Client: The target is a CatB-related O-acetyltransferase: MRRGLPGVGSDGHPSSKGDIVIEHDVWIATGVTIVSGVTIGTGAVVGAGSVVTRDVAPYTIVAGNPARLVRPRLDSDVAREMLDIAWWNWPDADVERFADELVAKDTRTALASLREHAATLTT

The starting minibinder is: MLTVDGPAVRLPPGIRLVIPDNATLEVLRALDDDTIEVTLVVDGREYRYRIDRRTGTLTANAPDGPLRVRRR

Folding the sequences together gives this model.
Amino acid sequence: MRRGLPGVGSDGHPSSKGDIVIEHDVWIATGVTIVSGVTIGTGAVVGAGSVVTRDVAPYTIVAGNPARLVRPRLDSDVAREMLDIAWWNWPDADVERFADELVAKDTRTALASLREHAATLTT
Amino acid sequence: MLTVDGPAVRLPPGIRLVIPDNATLEVLRALDDDTIEVTLVVDGREYRYRIDRRTGTLTANAPDGPLRVRRR
């Protein structure tokens, strides 16, 4: 590989794996290894000692070597709604205002409030 | 390759990290409630960053380091 173009191949699948991207509200426990080219989706949780070799879906909990799905953090329909709301794009004051709802274990009961607020931001 | 040592790290809402594949992450840890420390090594050179988890503001010991932080 020549200077100035680290790890880039001809097809977007380079000999190196590419950047590691860690999205919003991700929790990473101790002893975790993440290989190149992996994206850890918003709200994901990675258990201690895990070796993450593939992308981690938003709002899921993974663990192990190699890391595997332990369980969804949110039901799939709730996770889809949270992704549609895209609360990480909200003004910081709104994120703080709705912090309890955004991290609630029972986010389903908070969804109506979050969705209603999101609608006020899209004029 | 990224390896995380120490207590669990939580990236707050509104902040994402992009760690280029030419960097080795040596430290990713919470310094306090508002500050994350990240140390990357590229070709033996150490780049230390402090990220204010409320604003996403990045402070670095060198201006051309490899870490990218995005606020939203």

Consultant: Every structure and outcome here is a computed prediction, with no lab measurement behind it.

Client: The binder's Gly14 grazes target His24 and Trp88, and its Leu17 pairs backbones with target Ile22. Would G14F with L17R tighten or loosen the grip?

Consultant: Loosen it, by prediction. The mutant has no reliable placement, so neither mutation can be singled out. The starting design remains the incumbent, the best so far.

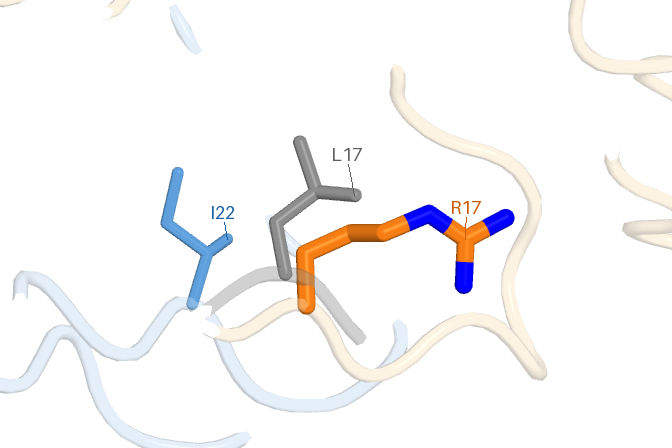
L17R beside target Ile22, with the old side chain gray, the new one orange and the target blue. In every panel, a dashed line is a polar contact in that particular model; some don't hold up in repeat predictions, and the text doesn't count them.

Client: Binder Val4 rests against target Ile28 and pairs backbones with Gly31 and Val32. Binder Asp5 brushes target Thr30, and binder Arg72 meets target Asn89. True or false: V4M, D5L and R72D together strengthen binding.

Consultant: False; predicted binding gets weaker. The new contacts are uncertain, and added bulk or altered charge could be responsible.

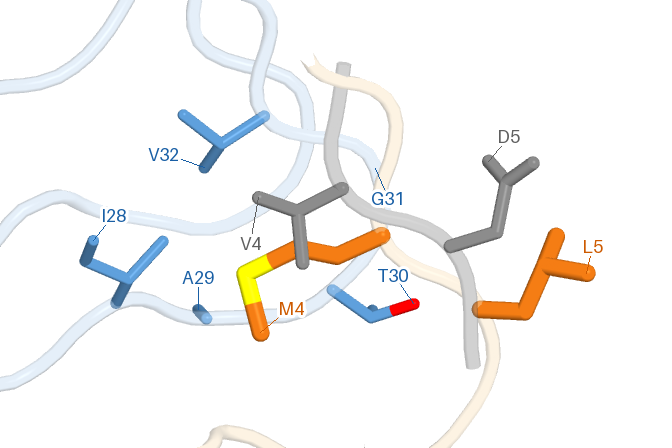
V4M and D5L near target Ile28 through Val32.

Client: Binder Leu2 and Ile19 pack and pair backbones with target Ile34 and Ile20, respectively, while binder Asp21 hydrogen-bonds to target Gly18 and Asp19. Would swapping in L2Q, I19Q and D21E be an upgrade?

Consultant: No, a predicted downgrade, with no dependable bound structure. Making two hydrophobic contacts polar may be the cost, though D21E could contribute.

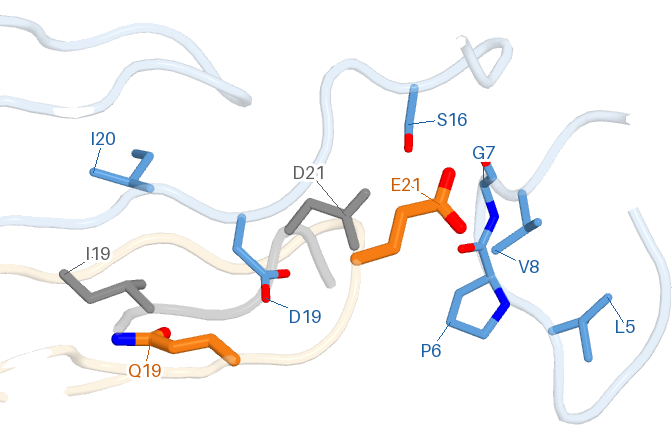
D21E and I19Q overlaid on the earlier pose, near target Ser16, Asp19 and Ile20.

Client: Binder Val4 touches target Ile28, and binder Ile15 skims target Glu23 and His24. Does V4L with I15T raise, lower or preserve binding?

Consultant: It roughly preserves predicted binding. Leu4 keeps the backbone bonds and also reaches target Ala29 and Thr30, while Thr15 bonds through its backbone to target His24. These extra contacts bring no clear gain, and the incumbent stays.

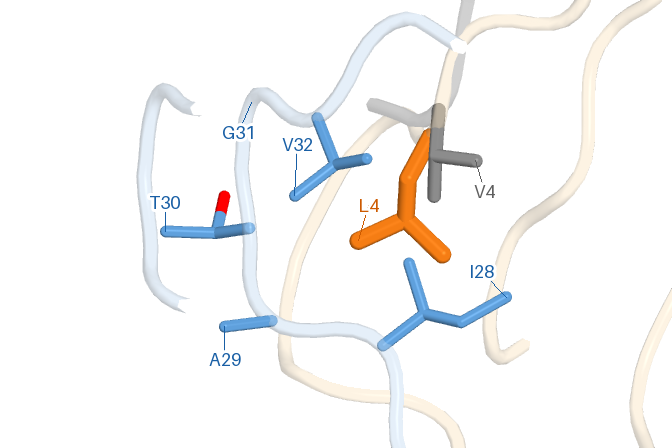
V4L beside target Ile28 through Val32.

Client: Binder Leu17 sits in the strand that pairs with target Ile22. Would H alone at that position, L17H, tighten or loosen the grip?

Consultant: Loosen it, the prediction says, leaving the pose uncertain. Although the original contact runs through the backbone, a polar ring may support that strand less well than leucine.

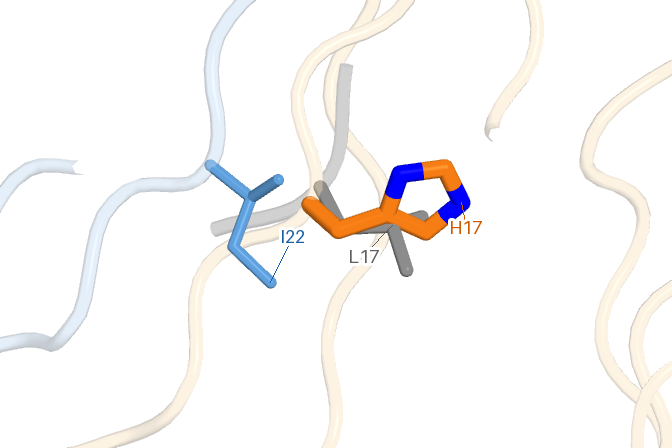
L17H beside target Ile22.

Client: Binder Val4 lies against target Ile28, and the binder's loop residue Pro12 just reaches target Asp25. True or false: V4L with P12H strengthens binding.

Consultant: False; modelled binding weakens, and the mutant cannot be placed reliably. Since V4L is tolerated alongside I15T, suspicion falls on losing the rigid proline, though that mutation is not isolated.

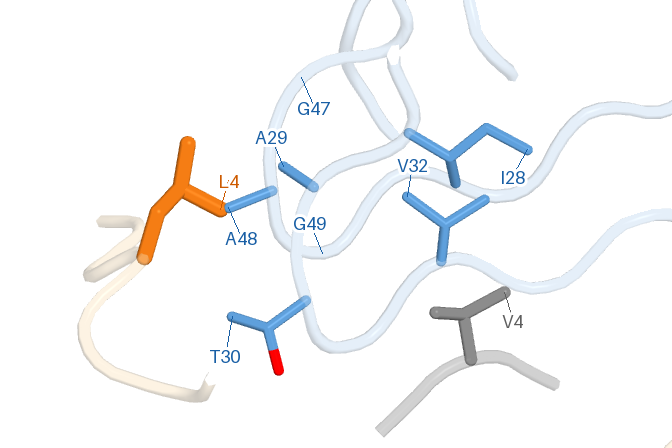
V4L overlaid on the earlier pose, near target Ile28, Ala29, Thr30 and Val32.

Client: Suppose L17A trims the binder leucine that pairs with target Ile22. Is that an upgrade?

Consultant: No, a computed downgrade, without a trustworthy pose. Alanine can make the same backbone bonds, so leucine's size and shape probably matter, perhaps for holding the binder's own strand in place.

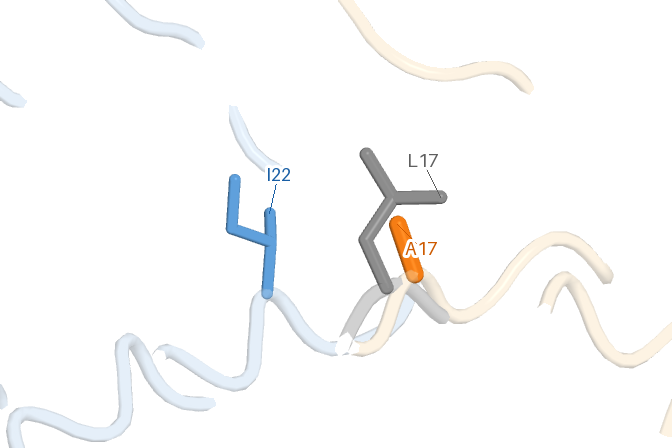
L17A beside target Ile22.

Client: Binder Leu11, in the second strand, presses against target Ile22 and pairs backbones with Asp25 and Val26. Does L11I raise, lower or preserve binding?

Consultant: It raises predicted binding greatly, and this mutant becomes the incumbent. Ile11 keeps those contacts and adds packing against target Val26. Isoleucine branches next to the backbone, which favors strands and may fit this hydrophobic patch better. Elsewhere, binder Leu2 and Thr3 gain contact with target Ile20 and Thr33, respectively, while binder Arg16 leaves target His24.

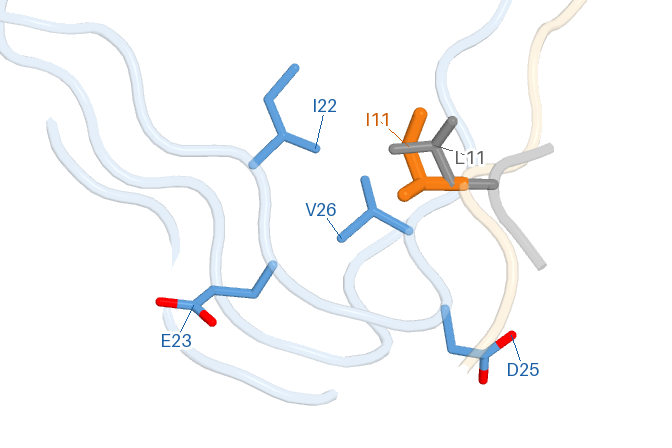
L11I among target Ile22, Glu23, Asp25 and Val26.

Client: In this incumbent, binder Ile15 makes a backbone hydrogen bond to target His24. Would I15L tighten or loosen the grip?

Consultant: Loosen it, as modelled. Leu15 keeps the same bond, so the contacts do not explain the drop.

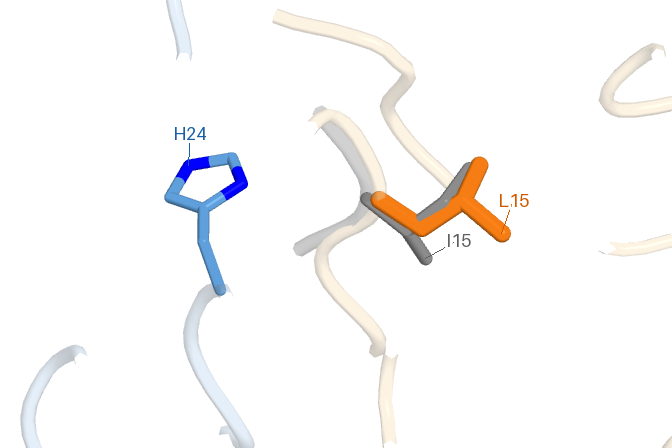
I15L beside target His24.

Client: Binder Arg10 forms a salt bridge with target Asp25 and lies against Trp27. Binder Ile15 bonds to target His24, and binder Glu26 grazes target Ile20. True or false: R10G, I15L and E26A together strengthen binding.

Consultant: False; predicted binding is essentially unchanged, so the incumbent stays. Gly10 only brushes target Val26 and Trp27, Leu15 keeps its bond, and Ala26 has no lasting contact. Binder Leu2 gains packing with target Ile22, and binder Arg72 bonds to the backbone of target Trp88. These gains may offset the losses, and the salt bridge appears dispensable here.

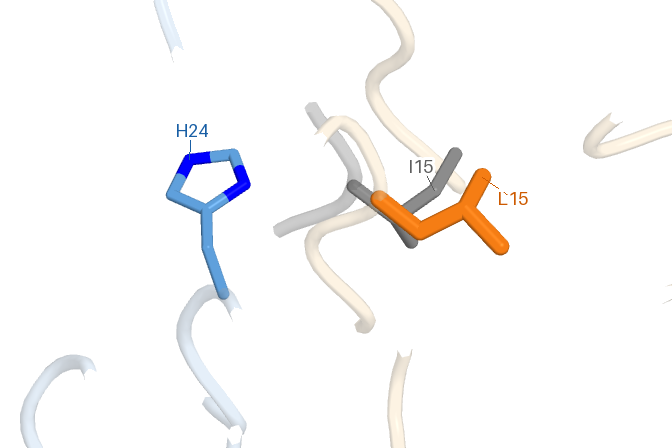
I15L, from the triple mutant, beside target His24.

Client: Binder Ala8 touches target Ala29, binder Arg10 meets target Asp25 and Trp27, and binder Leu17 pairs with target Ile22. Would A8L, R10Q and L17E be an upgrade?

Consultant: No, a large predicted downgrade, with no credible placement. L17E is a plausible culprit given the other Leu17 replacements, but its share cannot be separated.

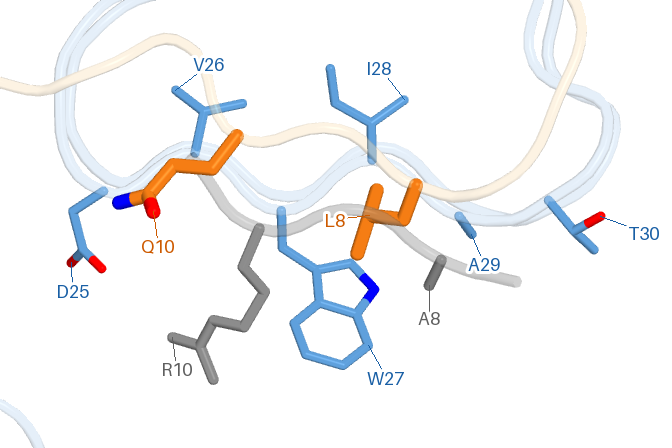
A8L and R10Q overlaid on the earlier pose, near target Asp25 through Thr30.

Client: In the binder's loops, Ala8 contacts target Ala29 and the Gly14 backbone bonds to target His24. Does A8D with G14K raise, lower or preserve binding?

Consultant: It raises predicted binding, and both mutations join the incumbent. Asp8 hydrogen-bonds to target Trp27 and the Thr30 backbone, nestling against Trp27 and Ala29. Lys14 forms a salt bridge with target Asp92 and bonds to the Trp90 backbone. Binder Pro13 loses contact with target Val95, and binder Ile15 its bond to target His24. Both new side chains seem to supply polar partners that alanine and glycine cannot, but neither earns the credit alone.

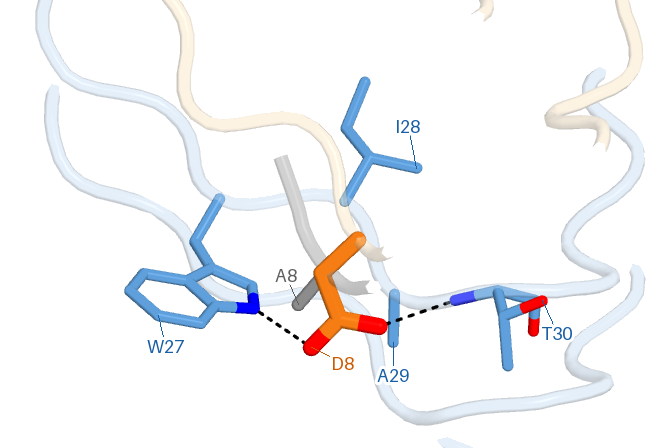
A8D beside target Trp27 through Thr30.

Client: Binder Asp8 holds target Trp27 and Thr30, binder Leu17 pairs with target Ile22, and binder Val18 rests on target Asp19 and Val21. Would D8W, L17V and V18H tighten or loosen the grip?

Consultant: Loosen it sharply, by prediction, leaving no clear pose. Tryptophan cannot accept hydrogen bonds as aspartate does, and valine may not fill leucine's space, though any of the three could be responsible.

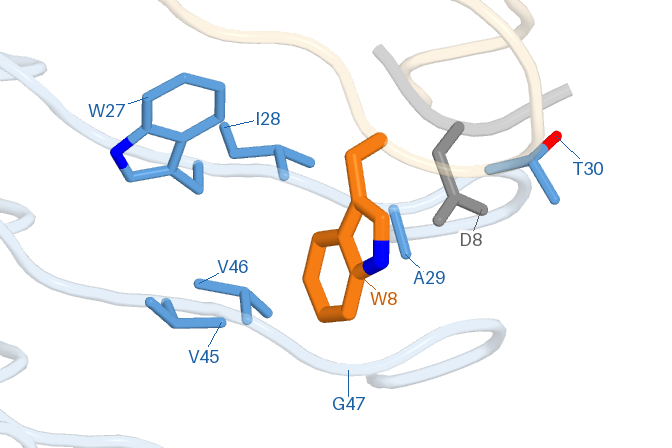
D8W near target Trp27 through Thr30 and Val45 through Gly47.

Client: Binder Ile19 pairs backbones with target Ile20, while binder Gly56 and Arg70 have no persistent target contact. Would I19V, G56H and R70E be an upgrade?

Consultant: Yes, a predicted upgrade, and all three carry forward. Val19 keeps the pairing, and His56 and Glu70 make no steady contact, so the mutated sites offer little explanation. Elsewhere, binder Lys14, Arg16 and Arg72 gain packing against target Val95, Val21 and His24, respectively, while binder Met1 loses target Val35 and binder Pro12 its backbone bond to target Asp25. The binder may settle a little differently.

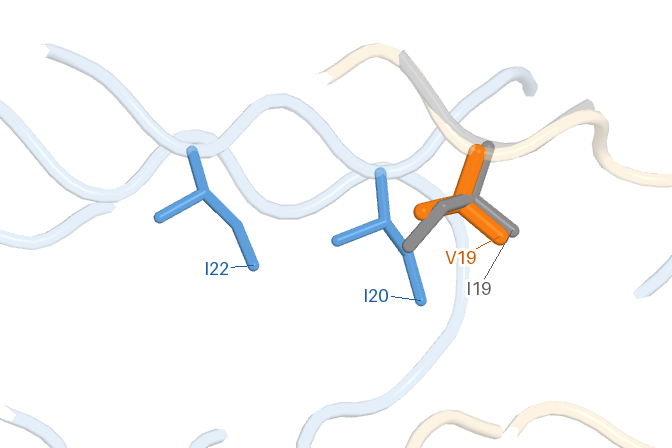
I19V beside target Ile20 and Ile22.

Client: Binder Pro12 lightly touches target His24 and Asp25. True or false: P12Y strengthens binding.

Consultant: False; predicted binding gets much weaker. Tyr12 touches those residues just as lightly. Binder Ile11 gains a backbone bond to target Asp25, but binder Lys14 loses its bond to the backbone of target Trp88. Proline probably shapes the loop that positions the lysine.

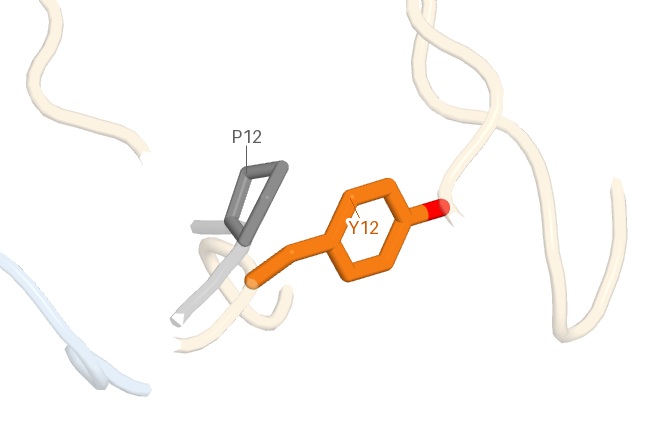
P12Y, with no target residue close enough to draw.

Client: Binder Pro12 skims target His24 and Asp25, binder Ile15 skims target Ile22 through His24, and binder Val19 pairs with target Ile20. Do P12I, I15V and V19I raise, lower or preserve binding?

Consultant: They lower predicted binding greatly. Ile12 and Val15 make the same faint contacts, and Ile19 adds packing against target Ile20. However, binder Lys14 again loses its bond to target Trp88, and binder Arg72 leaves target His24 and Trp88. The parallel with P12Y suggests the missing proline, without isolating it.

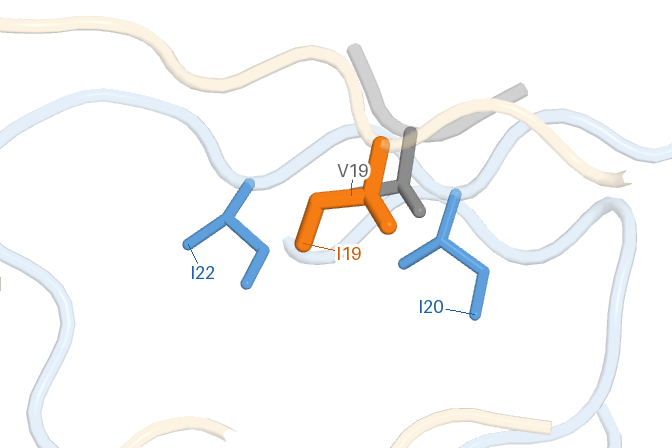
V19I beside target Ile20 and Ile22.

Client: Which design comes out best overall?

Consultant: The one carrying A8D, L11I, G14K, I19V, G56H and R70E, with a confidently modelled interface and far better predicted binding than the start: MLTVDGPDVRIPPKIRLVVPDNATLEVLRALDDDTIEVTLVVDGREYRYRIDRRTHTLTANAPDGPLRVERR

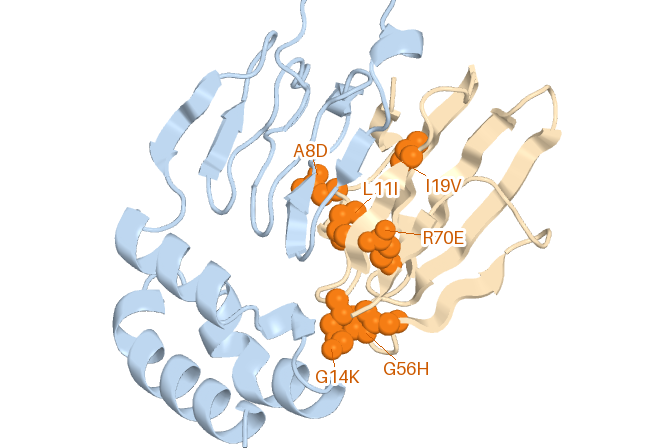
The whole final complex, with the target pale blue, the binder pale orange and side chains that differ from the start as orange spheres.

Client: What does this target want from a binder?

Consultant: The predictions favor strands that pair backbones with the target and carry hydrophobic side chains. Binder Leu2 pairs with target Ile34, Val4 with target Gly31 and Val32, Val9 with target Ile28, Ile11 with target Val26, Leu17 with target Ile22, and Val19 with target Ile20. Isoleucine at binder position 11 is the one gain traced to a single mutation.

Around those strands, they favor polar partners in the binder's loops, supported as a pair: aspartate at 8 for target Trp27 and Thr30, and lysine at 14 for target Asp92 and nearby backbone groups.

They disfavor replacing binder Leu17 or Pro12, whose modest contacts seem to understate their structural roles. Less certainly, they also disfavor polar side chains at binder positions 2 and 19.